Redesigning a Minibinder, Change by Change, Against an Actinomadura Monooxygenase Family Protein

The target is an antibiotic biosynthesis monooxygenase family protein from Actinomadura, and the binder is a minibinder of 93 residues.

Target sequence: MTATGRVRVLVWHRPGERADELAAQYHRISRAMAGTPGLLGNELWECGDQRVVMSEWADADAFDRWARDAAQHRVTASLREYRAPDDPPALLCRVVDREGAGRNVREGAGESDREGAREGAPESGREAADAVRGDHV

Starting binder sequence: MTRMEFLQKMKKEYGKELTNSEVRNAMSDLITYGQFKLSDAEFKGDFNLEKFKSSLYEFAENRMKELSEEDAKEFKEAVKEFLEKFEKFVKSQ

Folding the sequences together gives this model.
Amino acid sequence: MTATGRVRVLVWHRPGERADELAAQYHRISRAMAGTPGLLGNELWECGDQRVVMSEWADADAFDRWARDAAQHRVTASLREYRAPDDPPALLCRVVDREGAGRNVREGAGESDREGAREGAPESGREAADAVRGDHV
Amino acid sequence: MTRMEFLQKMKKEYGKELTNSEVRNAMSDLITYGQFKLSDAEFKGDFNLEKFKSSLYEFAENRMKELSEEDAKEFKEAVKEFLEKFEKFVKSQ
Repeated sequence: MTATGRVRVLVWHRPGERADELAAQYHRISRAMAGTPGLLGNELWECGDQRVVMSEWADADAFDRWARDAAQHRVTASLREYRAPDDPPALLCRVVDREGAGRNVREGAGESDREGAREGAPESGREAADAVRGDHV
Repeated sequence: MTRMEFLQKMKKEYGKELTNSEVRNAMSDLITYGQFKLSDAEFKGDFNLEKFKSSLYEFAENRMKELSEEDAKEFKEAVKEFLEKFEKFVKSQ
């Protein structure tokens, strides 16, 4: 059994009519974050009228080192205006299990036999701003 | 009321009470960082009040580097007040 140390950090935003502006700032910030030690990726989620910026990190320590760096406050400042006091709390979540839905056993060889590689979903390279930085800095 | 709910309540209160936008933003950043630290500690089942306070004071020291001397003084006072309220809340449970 393999335990993952990965964490996902979620920060809520409510852009109203400015969702396209938020997405543009998210993309710019995600590009600026490229190469951050331990950052695995960023995503922008739509949840009703809210937007969640999610970042995934190799472990909580990698995220903590980045979050505590004073310089990152400046990188994420443009997202702050989309946060509201009544948004859900900012969260750090541990990934305790992950099973790739895109992993297919070769059924063609024996229709009922599905052993095979346990490859995850295709890498998409979708870069996502770390909204955590915009909220906590 | 949970600890997370208390942190969210405090974030709202400082967002309304502080008129200095630089200090208000810094307090929001601090309490948000606290939400992340609390989330991790509660998942692990190892919340420790003194460690939590120490982490937030350390965050505040770094954050003050982006503030004027005057704003940093105001922020420091707000951080102390906030952490005293949080400690009182935690100890009352």

The structures here are computer models, and whether each change made binding stronger, weaker or neither was also computed, not measured.

The first variant made two changes to the binder, F36S and R63K, and its predicted binding was much weaker, so the starting design remained the working design. F36, on the binder's second helix, had packed against target residues V9, F63, A90, L91, L92 and V132. S36 kept only F63. On the third helix, K63 still packed on the target's H73, as R63 had, and added a hydrogen bond to it. The modelled pose also shifted. A small, polar serine probably suits this greasy patch poorly, though the two changes were not separated.

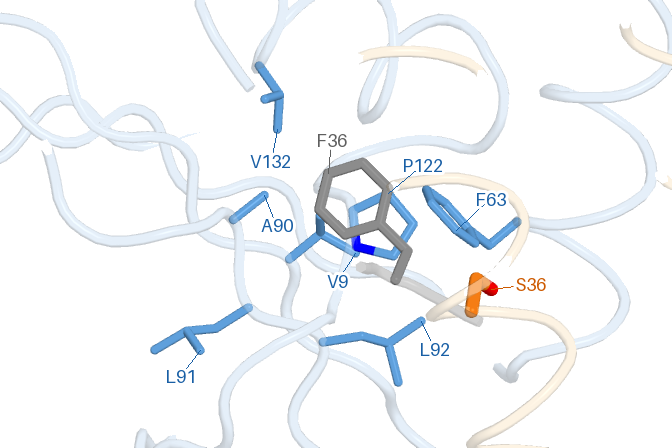
Close-up of F36S, with the old side chain in gray, the new one in orange and target residues including V9, F63, L91 and L92 in blue. In every panel, a dashed line is a polar contact in that particular model; a bond that most other predictions lack is treated as absent in the text.

The next variant carried Y33P, also on the second helix. Predicted binding was much weaker, and the change was dropped. Y33 had made a hydrogen bond to the target's D64 and packed on D64, A67 and R68. With P33, the model no longer placed the binder on the target with any confidence, so there are no new contacts to compare. Proline tends to break helices, which may be the reason.

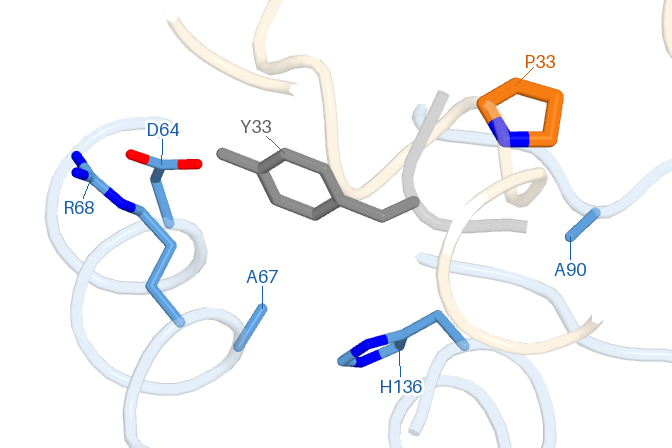
Close-up of Y33P, with the variant laid onto the earlier design's pose and target residues D64, A67 and R68 among those drawn.

L30Q came next, again on helix 2. This variant's predicted binding was weaker, and the working design stayed as it was. Neither L30 nor Q30 held a steady contact with the target. Elsewhere, the pose shifted, the binder's Y33 lost its packing on D64, and its K11 came close to R83, a residue of the same charge. Those contacts don't fully explain the result; trading a greasy side chain for a polar one may have disturbed the binder itself.

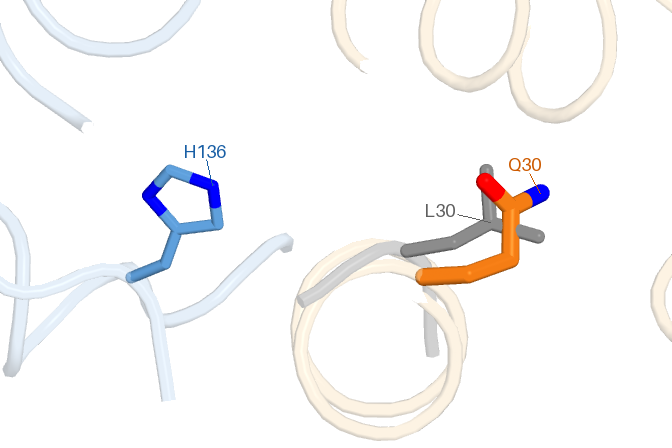
Close-up of L30Q, with target residue H136 drawn.

Q35L and F36V were then tried together, and predicted binding was weaker, so neither was kept. Q35 had packed on the target's P89 and used its side chain to hydrogen-bond to the backbone of A90. L35 packed on both residues but lost the hydrogen bond. V36 still touched F63, A90 and L92, but no longer V9, L91 or V132. The pose shifted, and S39 gained a hydrogen bond to the backbone of L92. Valine is smaller than phenylalanine and may have filled less of the patch, but the pair can't be untangled.

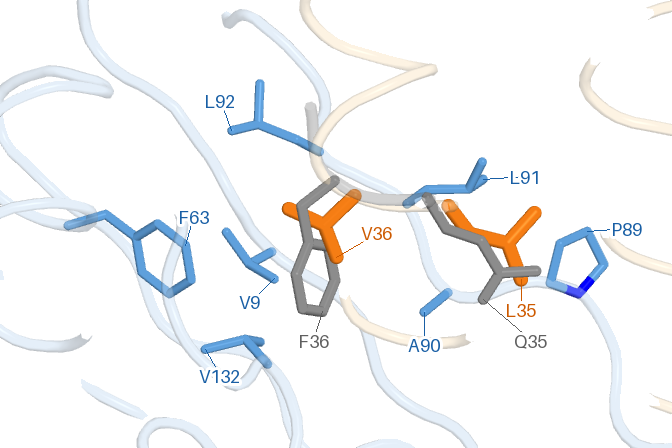
Close-up of Q35L and F36V, with target residues including V9, F63, P89, A90 and L92.

On helix 3, E66G left predicted binding about the same, and the working design was unchanged. E66 had formed a salt bridge with the target's R74, while G66, with no side chain to offer, made no steady contact. The pose shifted too: R63 lost its packing on H73, and K11 moved close to R83. Losing a salt bridge might be expected to cost something, but here it seemed dispensable.

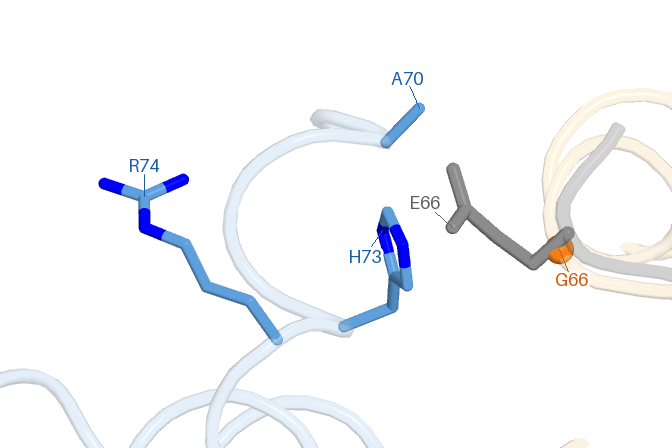
Close-up of E66G in the starting design, with target residues A70, H73 and R74.

K44N, near the end of helix 2, gave stronger predicted binding and became part of the working design. K44 had made no steady contact with the target, whereas N44 formed a hydrogen bond to R94. The shifted pose had costs as well, since E66 no longer packed on R74 and K11 again sat near R83. A plausible reason for the gain is that lysine and arginine are both positively charged, while neutral asparagine can approach R94 without repulsion.

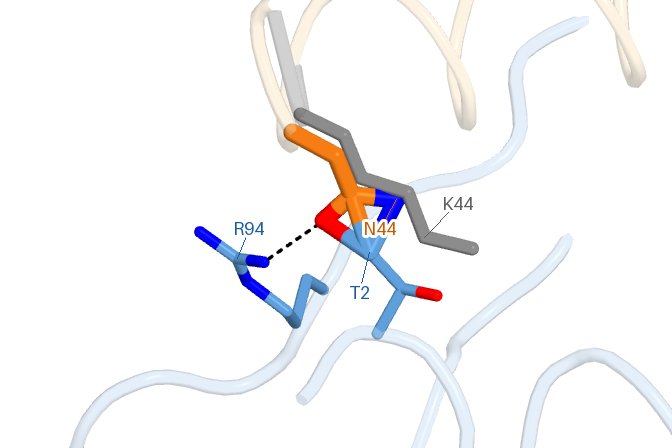
Close-up of K44N, with target residues T2 and R94.

With N44 in place, N25D and E66G were made together. Predicted binding was about the same, and neither change was carried forward. On helix 2, D25 packed on the target's R80 just as N25 had. On helix 3, E66 now only grazed A70, and G66 made no steady contact at all. With so little altered at the interface, the flat result is unsurprising.

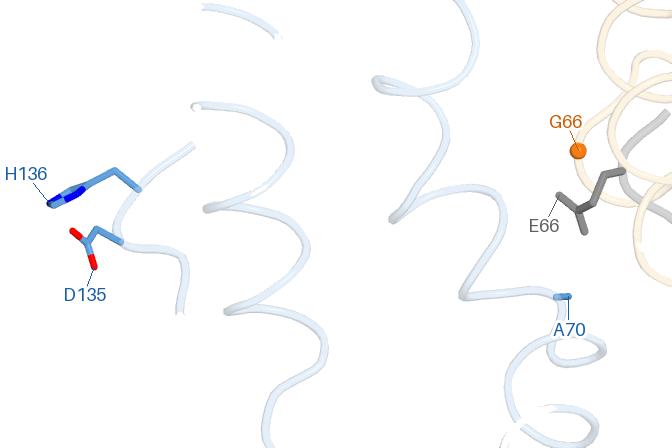
Close-up of E66G in the variant that also carried N25D, with target residues A70, D135 and H136.

G15A, on the first helix, also left predicted binding about the same, so G15 stayed for the time being. The glycine had made no steady contact, while A15 packed on the target's P85. E66 picked up a contact with H73 as well. A single added methyl group is a small thing, which may be why the extra contacts didn't register.

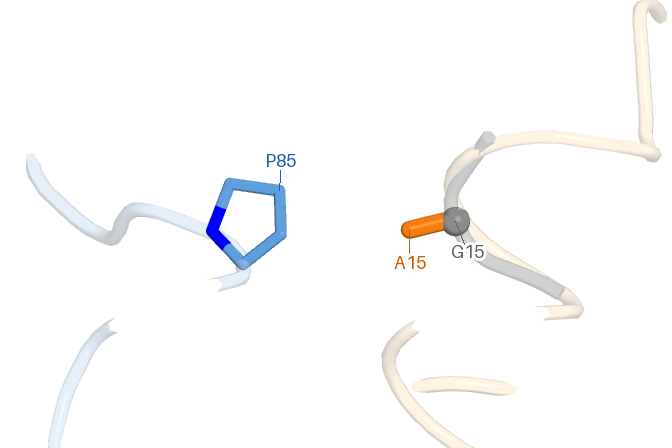
Close-up of G15A, with target residue P85.

Y33V and E66Y were paired in the following variant. Its predicted binding was much weaker, and both were discarded. Y33 had been hydrogen-bonded to D64 and packed on D64, R68 and V132; V33 made only slight contact with H73. Y66, by contrast, gained packing on A70, A71 and R74. The pose shifted. Valine can't make tyrosine's hydrogen bond with its side chain, which probably hurt, but E66Y was never tested alone.

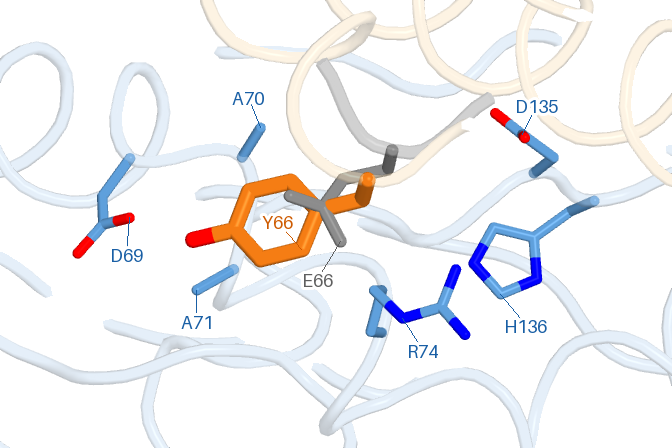
Close-up of E66Y, with target residues including A70, A71 and R74.

N25R and F59L also arrived as a pair, and predicted binding was weaker, leaving the working design as it was. R25 lost N25's contact with the target's R80. On helix 3, F59 had packed on V132, but L59 only brushed R68 and V132. Two gains didn't rescue the variant: Q8 hydrogen-bonded to the backbone of P85, and D29 formed a salt bridge with R83. Like charges at R25 and R80 may have repelled each other, though F59L could share the blame.

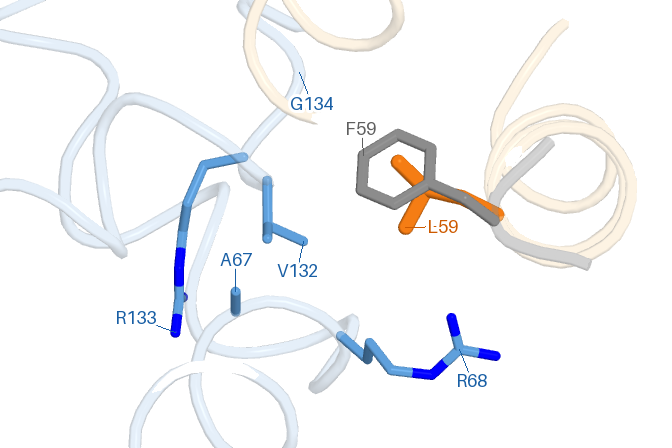
Close-up of F59L, with target residues including A67, R68 and V132.

F43V, toward the end of helix 2, left predicted binding about the same, and F43 was kept. The phenylalanine had packed on the target's R94, and the smaller valine scarcely reached it. That loss evidently mattered little in the prediction.

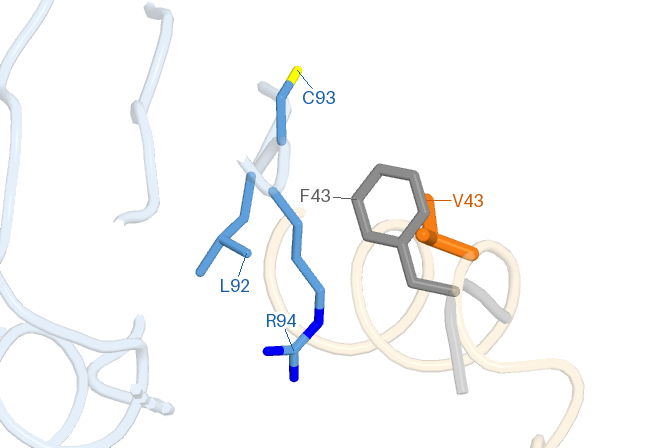
Close-up of F43V, with target residues L92, C93 and R94.

Y33W kept a large aromatic ring at position 33, yet predicted binding was weaker and the working design did not change. W33 packed on D64, A67 and R68, but the hydrogen bond to D64 was gone, as was the contact with V132. Q8 gained a hydrogen bond to the backbone of P85. The lost hydrogen bond is a likely reason, since the aromatic packing largely survived.

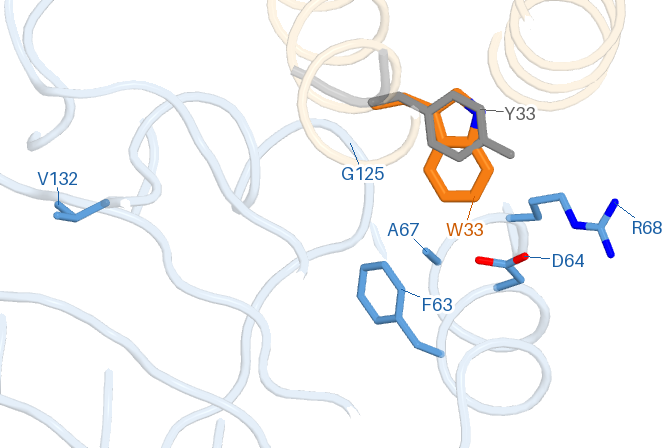
Close-up of Y33W, with target residues including D64, A67, R68 and V132.

The same Y33W was then combined with Q8E on helix 1. Predicted binding was much weaker, a larger drop than Y33W gave alone, and neither change was kept. W33 again lost the hydrogen bond to D64. Q8 had packed on P89 and hydrogen-bonded to the backbone of D87; E8 kept the packing only. The comparison suggests that Q8E did harm of its own, perhaps because its negative charge sat near the target's acidic D86 and D87.

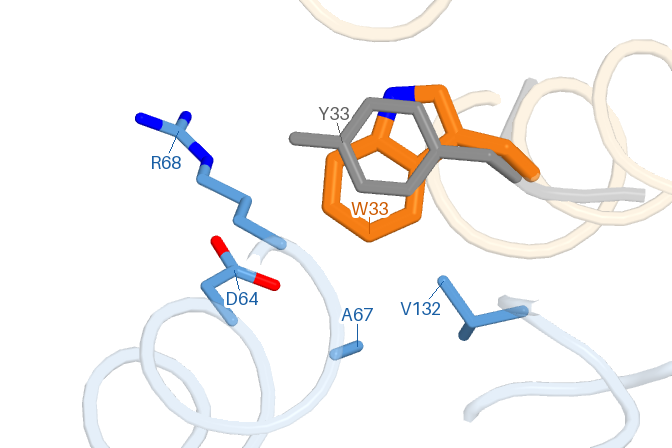
Close-up of Y33W in the variant that also carried Q8E, with target residues D64, A67, R68 and V132.

G15A returned, this time with F36I, and predicted binding was stronger. Both changes joined the working design. A15 packed on P85 as before, and I36 held V9, F63, A90 and L92, giving up L91. Q8 gained a hydrogen bond to the backbone of P85, K12 packed on D86, and S28 hydrogen-bonded to R83, while Y33 and S39 lost packing on D64 and L92. Because G15A alone had changed little, F36I, or the pairing, probably mattered more. Isoleucine is greasy enough for this patch and larger than valine.

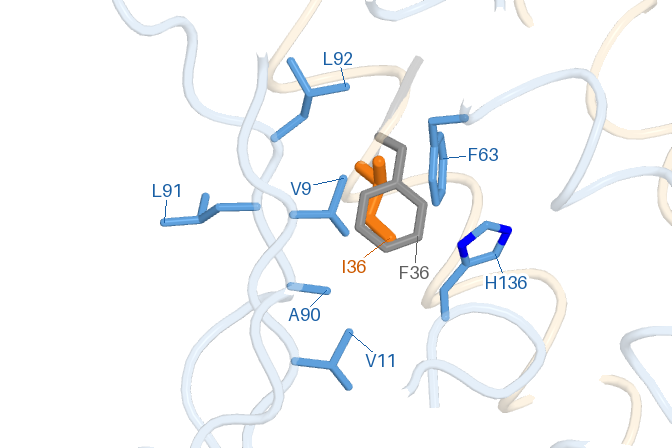
Close-up of F36I, with target residues including V9, F63, A90, L91 and L92.

F43M brought stronger predicted binding, and M43 was carried forward. F43 had packed on R94 and V96; M43 packed on C93 and R94. Q8 regained packing on P89, and S39 on L92. Methionine's long, flexible side chain may have settled along this strand better than the rigid ring did, and it kept the hold on R94 that valine had nearly lost.

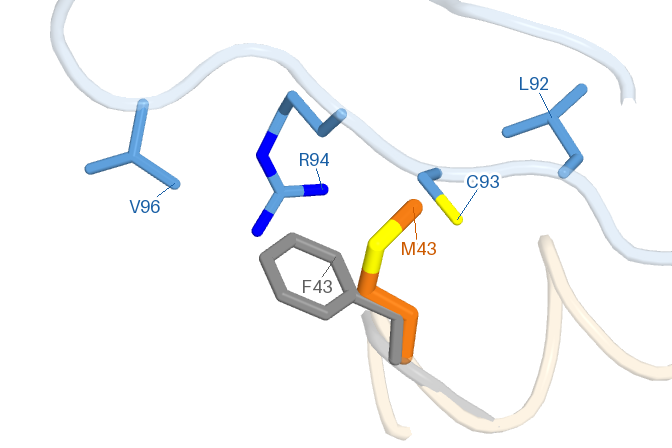
Close-up of F43M, with target residues L92, C93, R94 and V96.

D40E, on helix 2, left predicted binding about the same, so D40 stayed. Both side chains packed on the target's L92, and Q8 lost its packing on P89. The charge was preserved and the side chain grew only slightly longer, which fits the small effect.

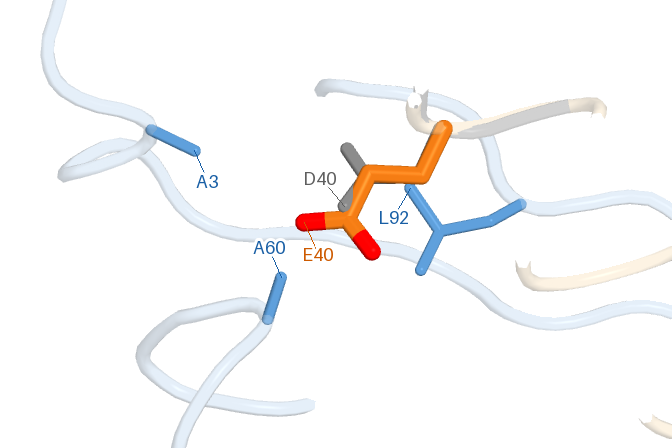
Close-up of D40E, with target residues A3, A60 and L92.

N25D was finally tried alone, and again predicted binding was about the same; N25 was retained. D25 packed on R80 just as N25 had. An acid beside an arginine might look like an easy win, but the model showed no salt bridge here.

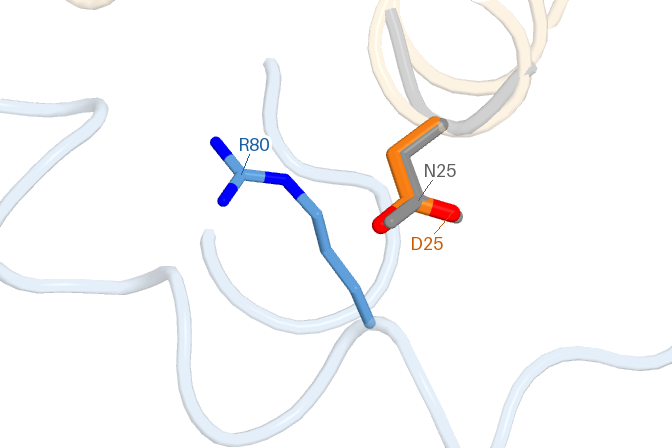
Close-up of N25D, with target residue R80.

The best design was therefore the one reached with F43M, carrying K44N, G15A, F36I and F43M together. Its predicted binding was much stronger than the starting design's.

Final binder sequence: MTRMEFLQKMKKEYAKELTNSEVRNAMSDLITYGQIKLSDAEMNGDFNLEKFKSSLYEFAENRMKELSEEDAKEFKEAVKEFLEKFEKFVKSQ

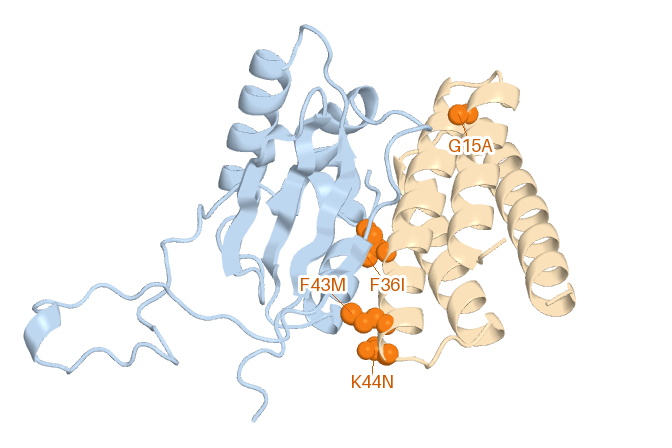
The whole final complex, with the target in pale blue, the binder in pale orange and the side chains that differ from the start as orange spheres.

What does this target want from a binder? The predictions favor a second helix that does most of the work. Position 36 needs a fairly large, greasy side chain to pack among V9, F63, A90 and L92: isoleucine did well, while the variants with valine and serine fell short, each alongside another change. Position 33 should stay tyrosine, which pairs a ring with a hydrogen bond to D64; proline, tryptophan and, in a paired variant, valine were all predicted to be worse. Near R94, a neutral, polar asparagine at 44 and a flexible methionine at 43 were favored.

On helix 1, glutamine at 8 suits the backbone around P85 and D87, and an acid there is best avoided. Alanine at 15 is harmless and may help. Positions 25, 40 and 66 tolerated some changes, so they look like poor places to seek large gains, although arginine at 25 is a risk beside R80. Finally, L30 is a reminder that a residue without steady target contacts can still matter to the prediction.